Our target is a dienelactone hydrolase domain-containing protein from Wolinella succinogenes, and our binder is a 66-residue minibinder. Nothing here is measured in a laboratory: every structure is computed, and every effect is judged from the predicted interface.

The target sequence: MRKTIIIIHEIYGITENLKKLSKELEAKGYRVVLPSLFLDNYSGDNEEYSYKKYFAEVGFDNSIGKIDKIIEKNGADSIVLIGFSIGATLAWMKSNDLRIKGVIGFYGSRIRNNLLINPLIPTKLYFCNEATFEVDTLIEKLRIKNNLELTKIKGDHGFYSKLLFNHNMIQETNKIIFNDLDKIYINI

The starting design: SEEAYAEFLFENVKPTLFSVLGFTEEEAEAAFEPFDAEDLKNIRKAVEKYKRTGDDSIFRKAVFQV

Co-folded model of the target and the binder:
């Protein structure tokens, strides 16, 4: 089966770092789908504008609908979702979908609002410390669930969009992704 | 009810979303739909800190970091 990675972006749209990650994954033999959740393919760096635009024009329900269509279109493939921030929460919301072989999520802070999901597939979540809620409490609530690995990482929320691609935090995150993908696809 | 309490908290923080962050009513409704009462209590605490100190940094993070 073809190994297909669906990357789900943050509020900023498809950033240069996500494009570079996609190219590195393709060089490793993965097929990569990097969809824009925005109808107009918005990409930007302004946090306040991007946030308001995402929730006014897209939101979680429309995002899930788009992701479902992409999963359906790629139904012959072994699909793994990778998400950052809102993208991690969206990937989490799909972790009980057996059409998917794995989920990798980074700093999905709104996972705290989606605790009824129980993963049916290998799910690996990485959390930064958050200024506005207790991440350790969220981790403890999640720890009882099956199919779930939970890890705290360094960095500020949103670092994958905000740092230069060659920054150590980005490169360490890329190594995590490559290792996790190897493990997920070996066990299929 | 928990839903009524969340609505009360949301109405409490809305004026600060409008005046400090420039939200419209529609933007606030869309952005805050998934928040529960615990989240809204944390946002209210950040609003109270802003009103007391002028420091909106925690309030901005509570709203924008999703």
């Amino acid at each position: 089966m073809r190994k297909t990675i669906i990357i789900i972006h943050e509020i900023y749209g498809i950033t240069e770092n996500l494009k570079k990650l996609s190219k590195e994954l393709e060089a490793k033999g993965y097929r990569v789908v990097l969809p824009s959740l925005f109808l107009d393919n918005y990409s930007g760096d302004n946090e306040e504008y991007s946030y308001k635009k995402y929730f006014a024009e897209v939101g979680f329900d429309n995002s899930i609908g788009k992701i479902d269509k992409i999963i359906e279109k790629n139904g012959a493939d072994s699909i793994v979702l990778i998400g950052f921030s809102i993208g991690a929460t969206l990937a989490w919301m799909k972790s009980n979908d057996l059409r998917i072989k794995g989920v990798i999520g980074f700093y999905g802070s709104r996972i705290r609002n989606n605790l009824l999901i129980n993963p049916l597939i290998p799910t690996k979540l990485y959390f930064c410390n958050e200024a506005t809620f207790e991440v350790d409490t969220l981790i403890e609530k999640l720890r009882i669930k099956n199919n779930l690995e939970l890890t705290k990482i360094k960095g500020d929320h949103g670092f994958y969009s905000k740092l230069l691609f060659n920054h150590n935090m980005i490169q360490e995150t890329n190594k995590i992704i490559f290792n996790d993908l190897d493990k997920i696809y070996i066990n299929i | 009810s928990e839903e009524a309490y969340a609505e009360f908290l949301f109405e409490n923080v809305k004026p600060t979303l409008f005046s400090v962050l420039g939200f419209t009513e529609e933007e606030a409704e869309a952005a805050f739909e998934p928040f529960d009462a615990e989240d809204l209590k944390n946002i209210r605490k950040a609003v109270e800190k802003y009103k007391r100190t002028g420091d909106d940094s925690i309030f901005r993070k509570a709203v924008f970091q999703v």

Let's see how it sits. The binder's Phe23, Glu27, Ala30 and Ala31, in helix 2 and the loop before it, lie against a target helix bearing Tyr51, Lys52 and Phe55. Its Phe35 and Asp39 reach the target's Arg110, Arg112 and Asn113. Helix 4 and the tail complete the interface, with binder Phe64 against target Glu47, Glu48 and Tyr51, and binder Val66 among target Tyr51, Phe55, Ile86 and Arg110.

Each step makes a mutation in the incumbent, the best design so far, and is compared with it.

## Step 1: F35M

We begin with F35M, at a binder loop residue that rests against the target's Arg110. Predicted affinity is higher, and the mutation is carried forward. Methionine keeps the same contact, so the contacts don't explain the gain, though a flexible chain may fit the arginine more easily than a ring.

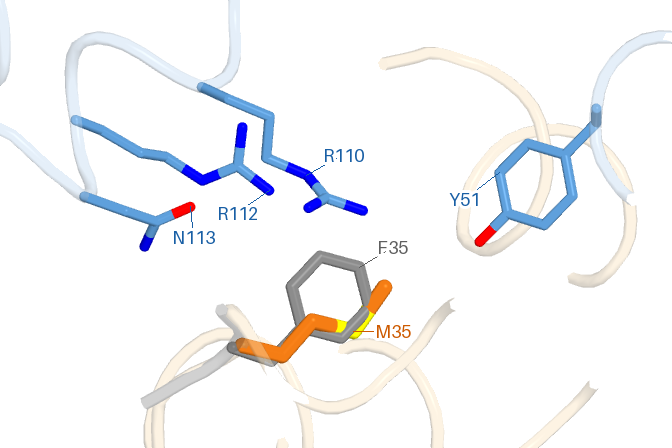
F35M with target Tyr51, Arg110, Arg112 and Asn113; in close-ups the old side chain is gray, the new one orange and the target's residues blue. Only one of the repeated predictions is pictured each time, with dashes for its possible hydrogen bonds; some don't hold up in repeat predictions, and the text doesn't count them.

## Step 2: L21N

L21N changes a helix 1 residue whose backbone hydrogen-bonds to the target's Lys52. The calculation strongly disfavors it, and the binder no longer settles into a reliable pose. Since asparagine could make the same backbone bond, I suspect leucine's hydrophobic side chain helps hold this part of the binder in shape.

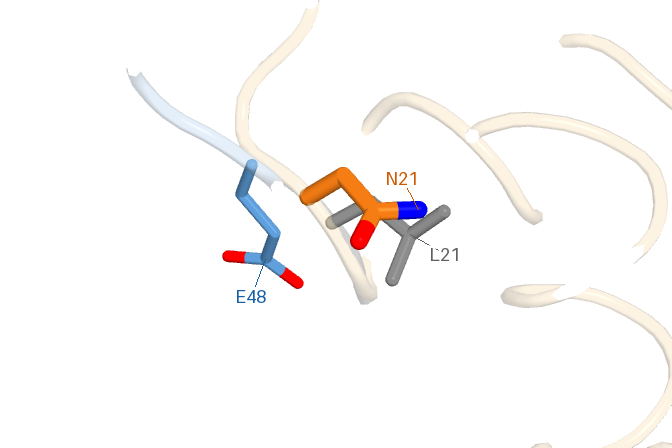
L21N beside target Glu48.

## Step 3: D39F

In helix 3, the binder's Asp39 forms a salt bridge with target Arg112 and a hydrogen bond to Asn113. With D39F, predicted binding is reduced. The ring leans on target Arg112 and Thr132, and binder Asp36 takes up a salt bridge to Arg112, but Met35 leaves target Arg110. This polar, positive patch appears to prefer a carboxylate at position 39.

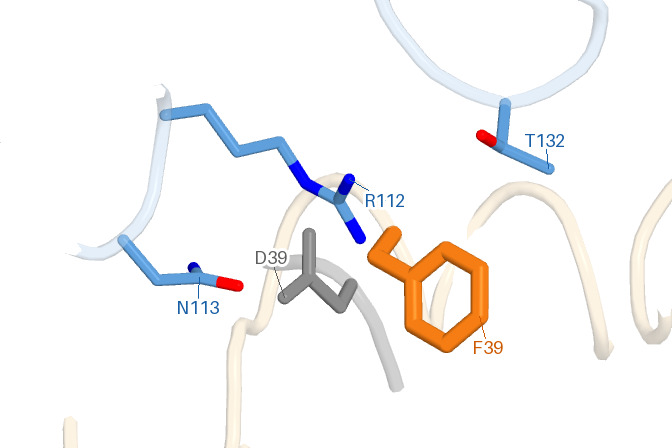
D39F with target Arg112, Asn113 and Thr132.

## Step 4: A31L

The binder's Ala31, in helix 2, touches the target's Tyr51 and Phe55. A31L is predicted to impair binding severely. Leucine reaches only Tyr51, binder Phe23 loses that same ring, and binder Glu33 comes near the like-charged target Asp61. The branched side chain probably shifts how the helix sits.

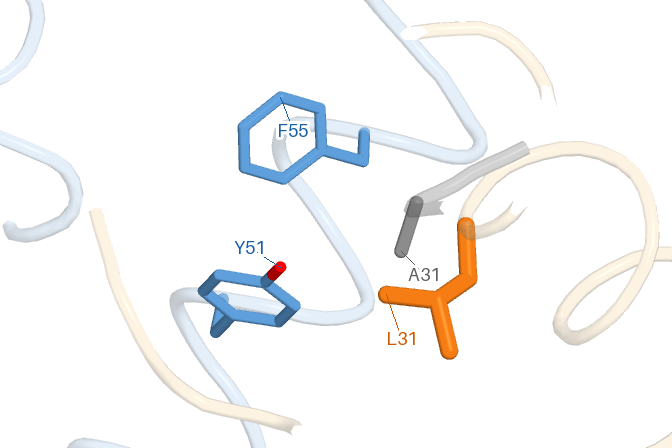
A31L against target Tyr51 and Phe55.

## Step 5: L21W

Now L21W, back at the leucine whose backbone binds target Lys52. Predicted affinity is lower. Tryptophan keeps that bond and adds contact with target Glu48, but the neighboring binder Gly22 loses its own bond to Lys52. A large hydrophobe seems easier to accommodate than asparagine, yet may still distort the turn.

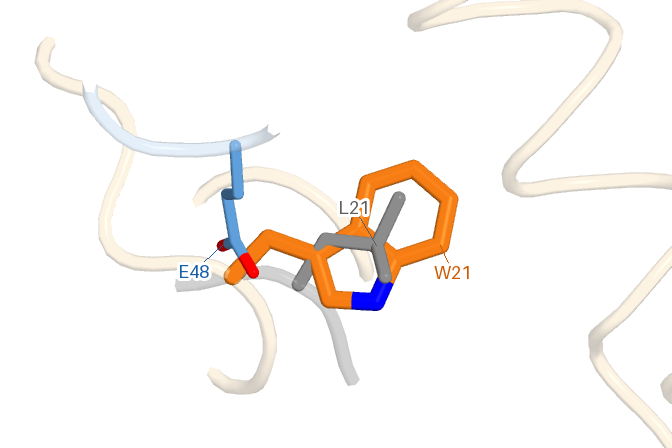
L21W beside target Glu48.

## Step 6: P34M

P34M replaces a binder loop proline that lies against the target's Phe60. The calculation disfavors the change. Methionine moves to target Phe55 and Arg110, while binder Ala31 and Met35 lose those respective partners. It seems to displace its neighbors, and the loop may also miss proline's rigidity.

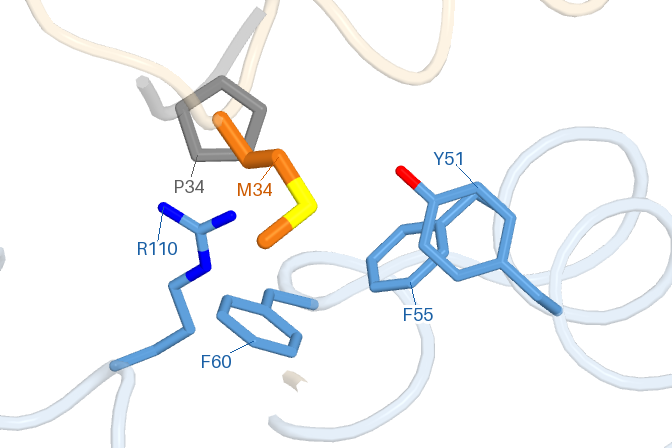
P34M among target Tyr51, Phe55, Phe60 and Arg110.

## Step 7: F23G

The binder's Phe23 sits in a loop, pressed against target Tyr51 and Lys52. F23G sharply reduces predicted binding, and the model cannot place the binder with confidence. Glycine removes the whole side chain and loosens the backbone, so we have probably lost a hydrophobic anchor.

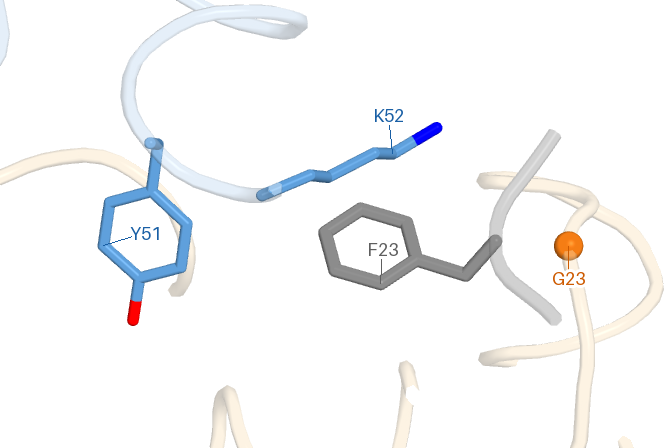
F23G with target Tyr51 and Lys52.

## Step 8: E27N

Next comes E27N, at a helix 2 glutamate lying along the target's Lys52. Predicted affinity drops. Asparagine finds no lasting partner, and binder Gly22 loses its backbone bond to the lysine. Glutamate's reach and negative charge likely both suit this spot.

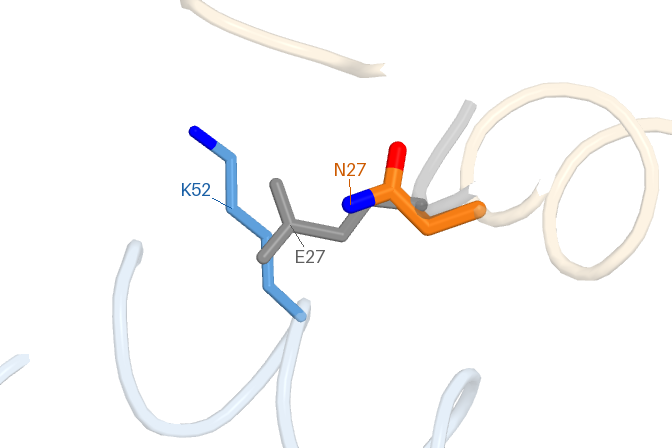
E27N near target Lys52.

## Step 9: Q65N

In the binder's tail, Gln65 rests on the target's His157, and Q65N shortens it by a methylene. Predicted binding is improved, so Asn65 joins Met35 in the incumbent. The asparagine hydrogen-bonds to target Ser109, Arg112 and Glu130, and its backbone to Arg110. The shorter amide appears well placed to both donate and accept here, outweighing losses elsewhere, including binder Gly22's bond to target Lys52.

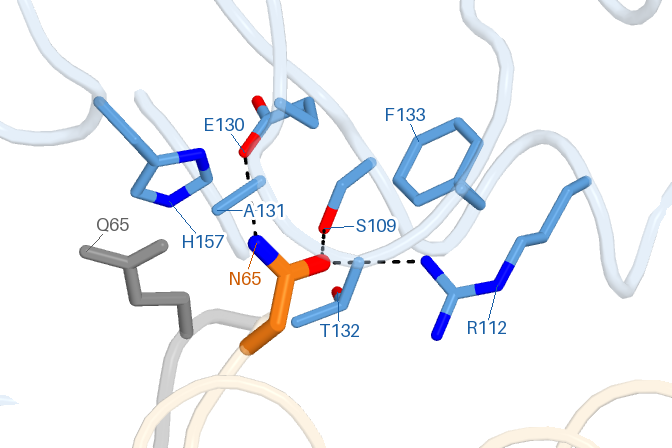
Q65N among target Ser109, Arg112, Glu130 and His157.

## Step 10: A31N

A31N puts a polar group where the binder's alanine meets target Tyr51 and Phe55. This is predicted to impair binding. Asparagine touches both rings, but binder Ala30 loses Phe55, and Asn65's hydrogen bonds are rearranged. An amide may be poorly satisfied against this aromatic surface.

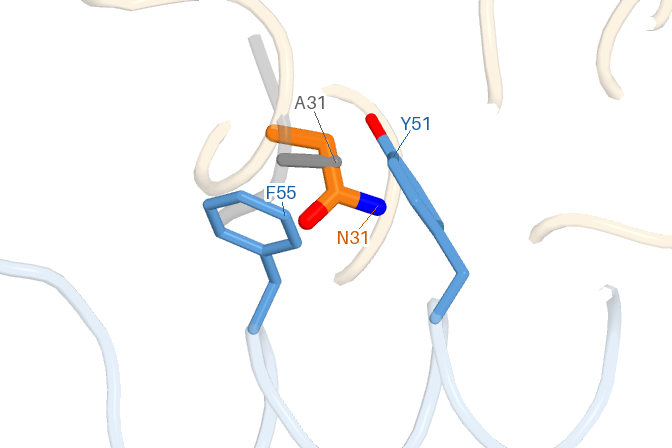
A31N against target Tyr51 and Phe55.

## Step 11: A31F

What about A31F, at the same alanine facing target Tyr51 and Phe55? Predicted binding is essentially unchanged, and the incumbent stays. The ring only grazes Tyr51. Binder Ala30, Pro34 and Met35 lose contacts while Val63 and Asn65 gain some, so the changes may cancel. Size alone cannot explain this position.

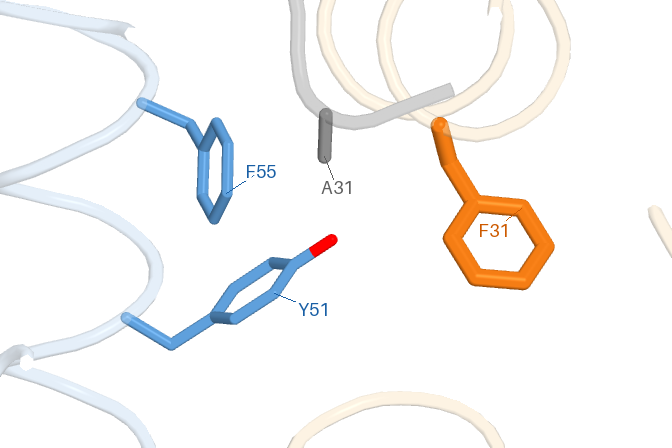
A31F with target Tyr51 and Phe55.

## Step 12: E27R

E27R reverses the charge of the binder glutamate that lies along target Lys52. Predicted affinity is much lower. Arginine touches target Ala56 instead, and binder Ala30 comes off Phe55. Repulsion from the lysine would fit the pattern: removing the negative charge costs something, and reversing it costs more.

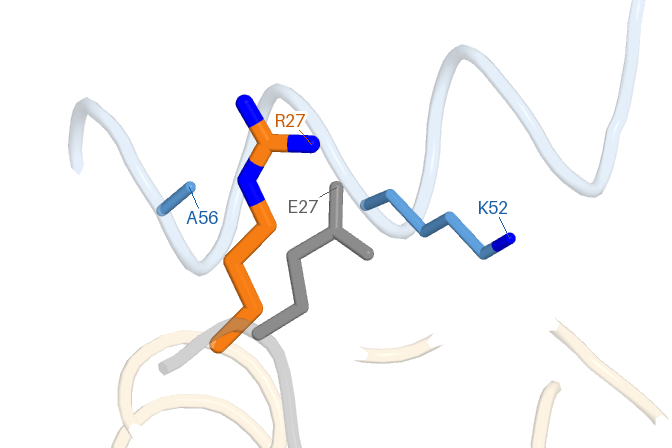
E27R with target Lys52 and Ala56.

## Step 13: F64W

In helix 4, the binder's Phe64 fits against target Glu47, Glu48 and Tyr51. F64W is heavily disfavored by the calculation. Tryptophan keeps the same partners, while binder Asn65 trades its hydrogen bond to target Arg112 for one to Thr132. The larger ring may nudge the tail, though that hardly accounts for so large a loss.

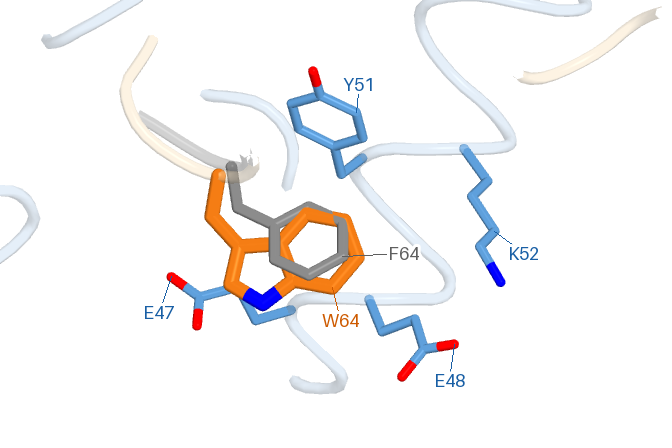
F64W with target Glu47, Glu48, Tyr51 and Lys52.

## Step 14: R44Y

R44Y alters a helix 3 arginine with no persistent contact to the target. The calculation favors it, and Tyr44 enters the incumbent. Tyrosine also stays clear of the target. Binder Phe64 shifts from target Glu47 to Lys52, and Met35 leaves Arg110. The benefit is presumably indirect, perhaps through the binder's own packing.

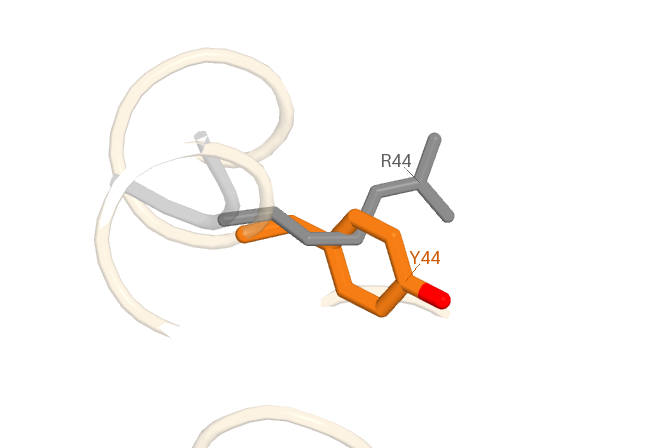
R44Y, with no target residue close enough to be drawn.

## Step 15: A30L

The binder's Ala30, in helix 2, rests on target Phe55. With A30L, predicted affinity is lower. Leucine meets target Ala56 instead, and binder Phe64 slips back from Lys52 to Glu47. Alanine's methyl group probably allows a closer approach to the ring.

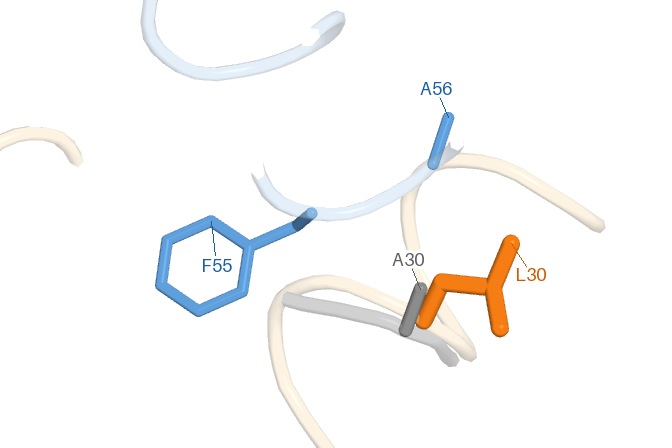
A30L with target Phe55 and Ala56.

## Step 16: N42T

N42T swaps a helix 3 asparagine that only brushes the target's Thr132. Predicted binding stays about level, and we keep the incumbent. Threonine makes the same faint contact, although binder Phe64 loses target Lys52. Either small polar residue seems acceptable at this edge.

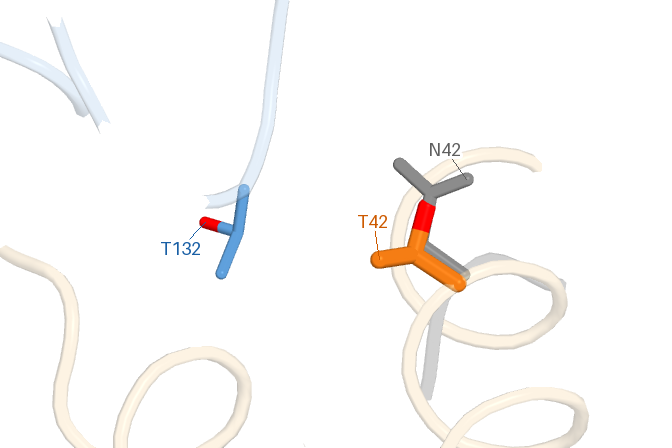
N42T near target Thr132.

## Step 17: A31Y

A31Y takes us back to the binder alanine against target Tyr51 and Phe55. Predicted binding is greatly reduced. Tyrosine touches target Tyr51 and Arg110, while binder Glu27, Ala30 and Pro34 all lose their partners. Since phenylalanine was tolerated, albeit in an earlier incumbent, the hydroxyl may be what is hard to accommodate.

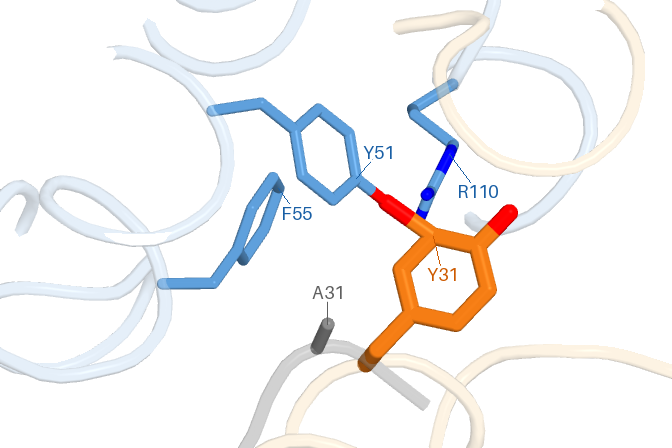
A31Y with target Tyr51, Phe55 and Arg110.

## Step 18: F23H

F23H puts a smaller, more polar ring where the binder's phenylalanine covers target Tyr51 and Lys52. Predicted affinity falls steeply. Histidine scarcely reaches either residue, and binder Glu27, Ala30 and Pro34 lose their contacts too. Together with glycine, this suggests that a full hydrophobic ring helps seat helix 2.

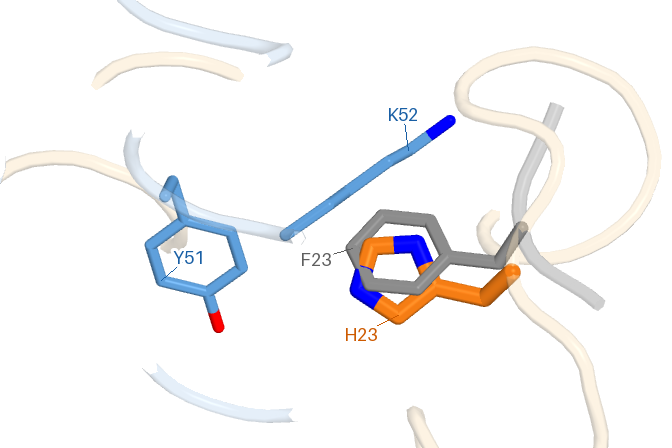
F23H with target Tyr51 and Lys52.

## What the target wants

The best design carries F35M, Q65N and R44Y. Its predicted binding is far better than the starting design's, and its interface is modelled with confidence.

The final sequence: SEEAYAEFLFENVKPTLFSVLGFTEEEAEAAFEPMDAEDLKNIYKAVEKYKRTGDDSIFRKAVFNV

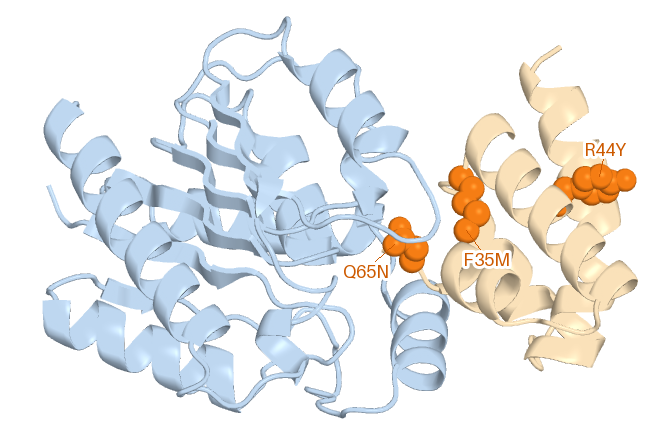
The final complex, with the target pale blue, the binder pale orange and the side chains that differ from the start as orange spheres.

Against the target's Tyr51, Lys52 and Phe55, the predictions favor a hydrophobic ring at binder position 23, glutamate at 27, and alanines at 30 and 31, although phenylalanine is tolerated at 31. They favor keeping the binder's Leu21, its Pro34 against target Phe60, and its Phe64 against target Glu48, Tyr51 and Lys52.

Around the target's Arg112, they favor polar partners: aspartate at binder position 39, and asparagine at 65, which also reaches target Ser109 and Glu130. Binder Val66, Arg60, Ala62 and Val63 take part in the modelled interface, but are never varied. Met35 and Tyr44 are favored too, though neither holds a steady target contact in the final model.

The predictions argue against shrinking the binder's Phe23, removing or reversing the charges that face target Lys52 and Arg112, placing polar side chains at binder position 21 or 31, and adding bulk simply to gain contact, which here often dislodges the neighbors.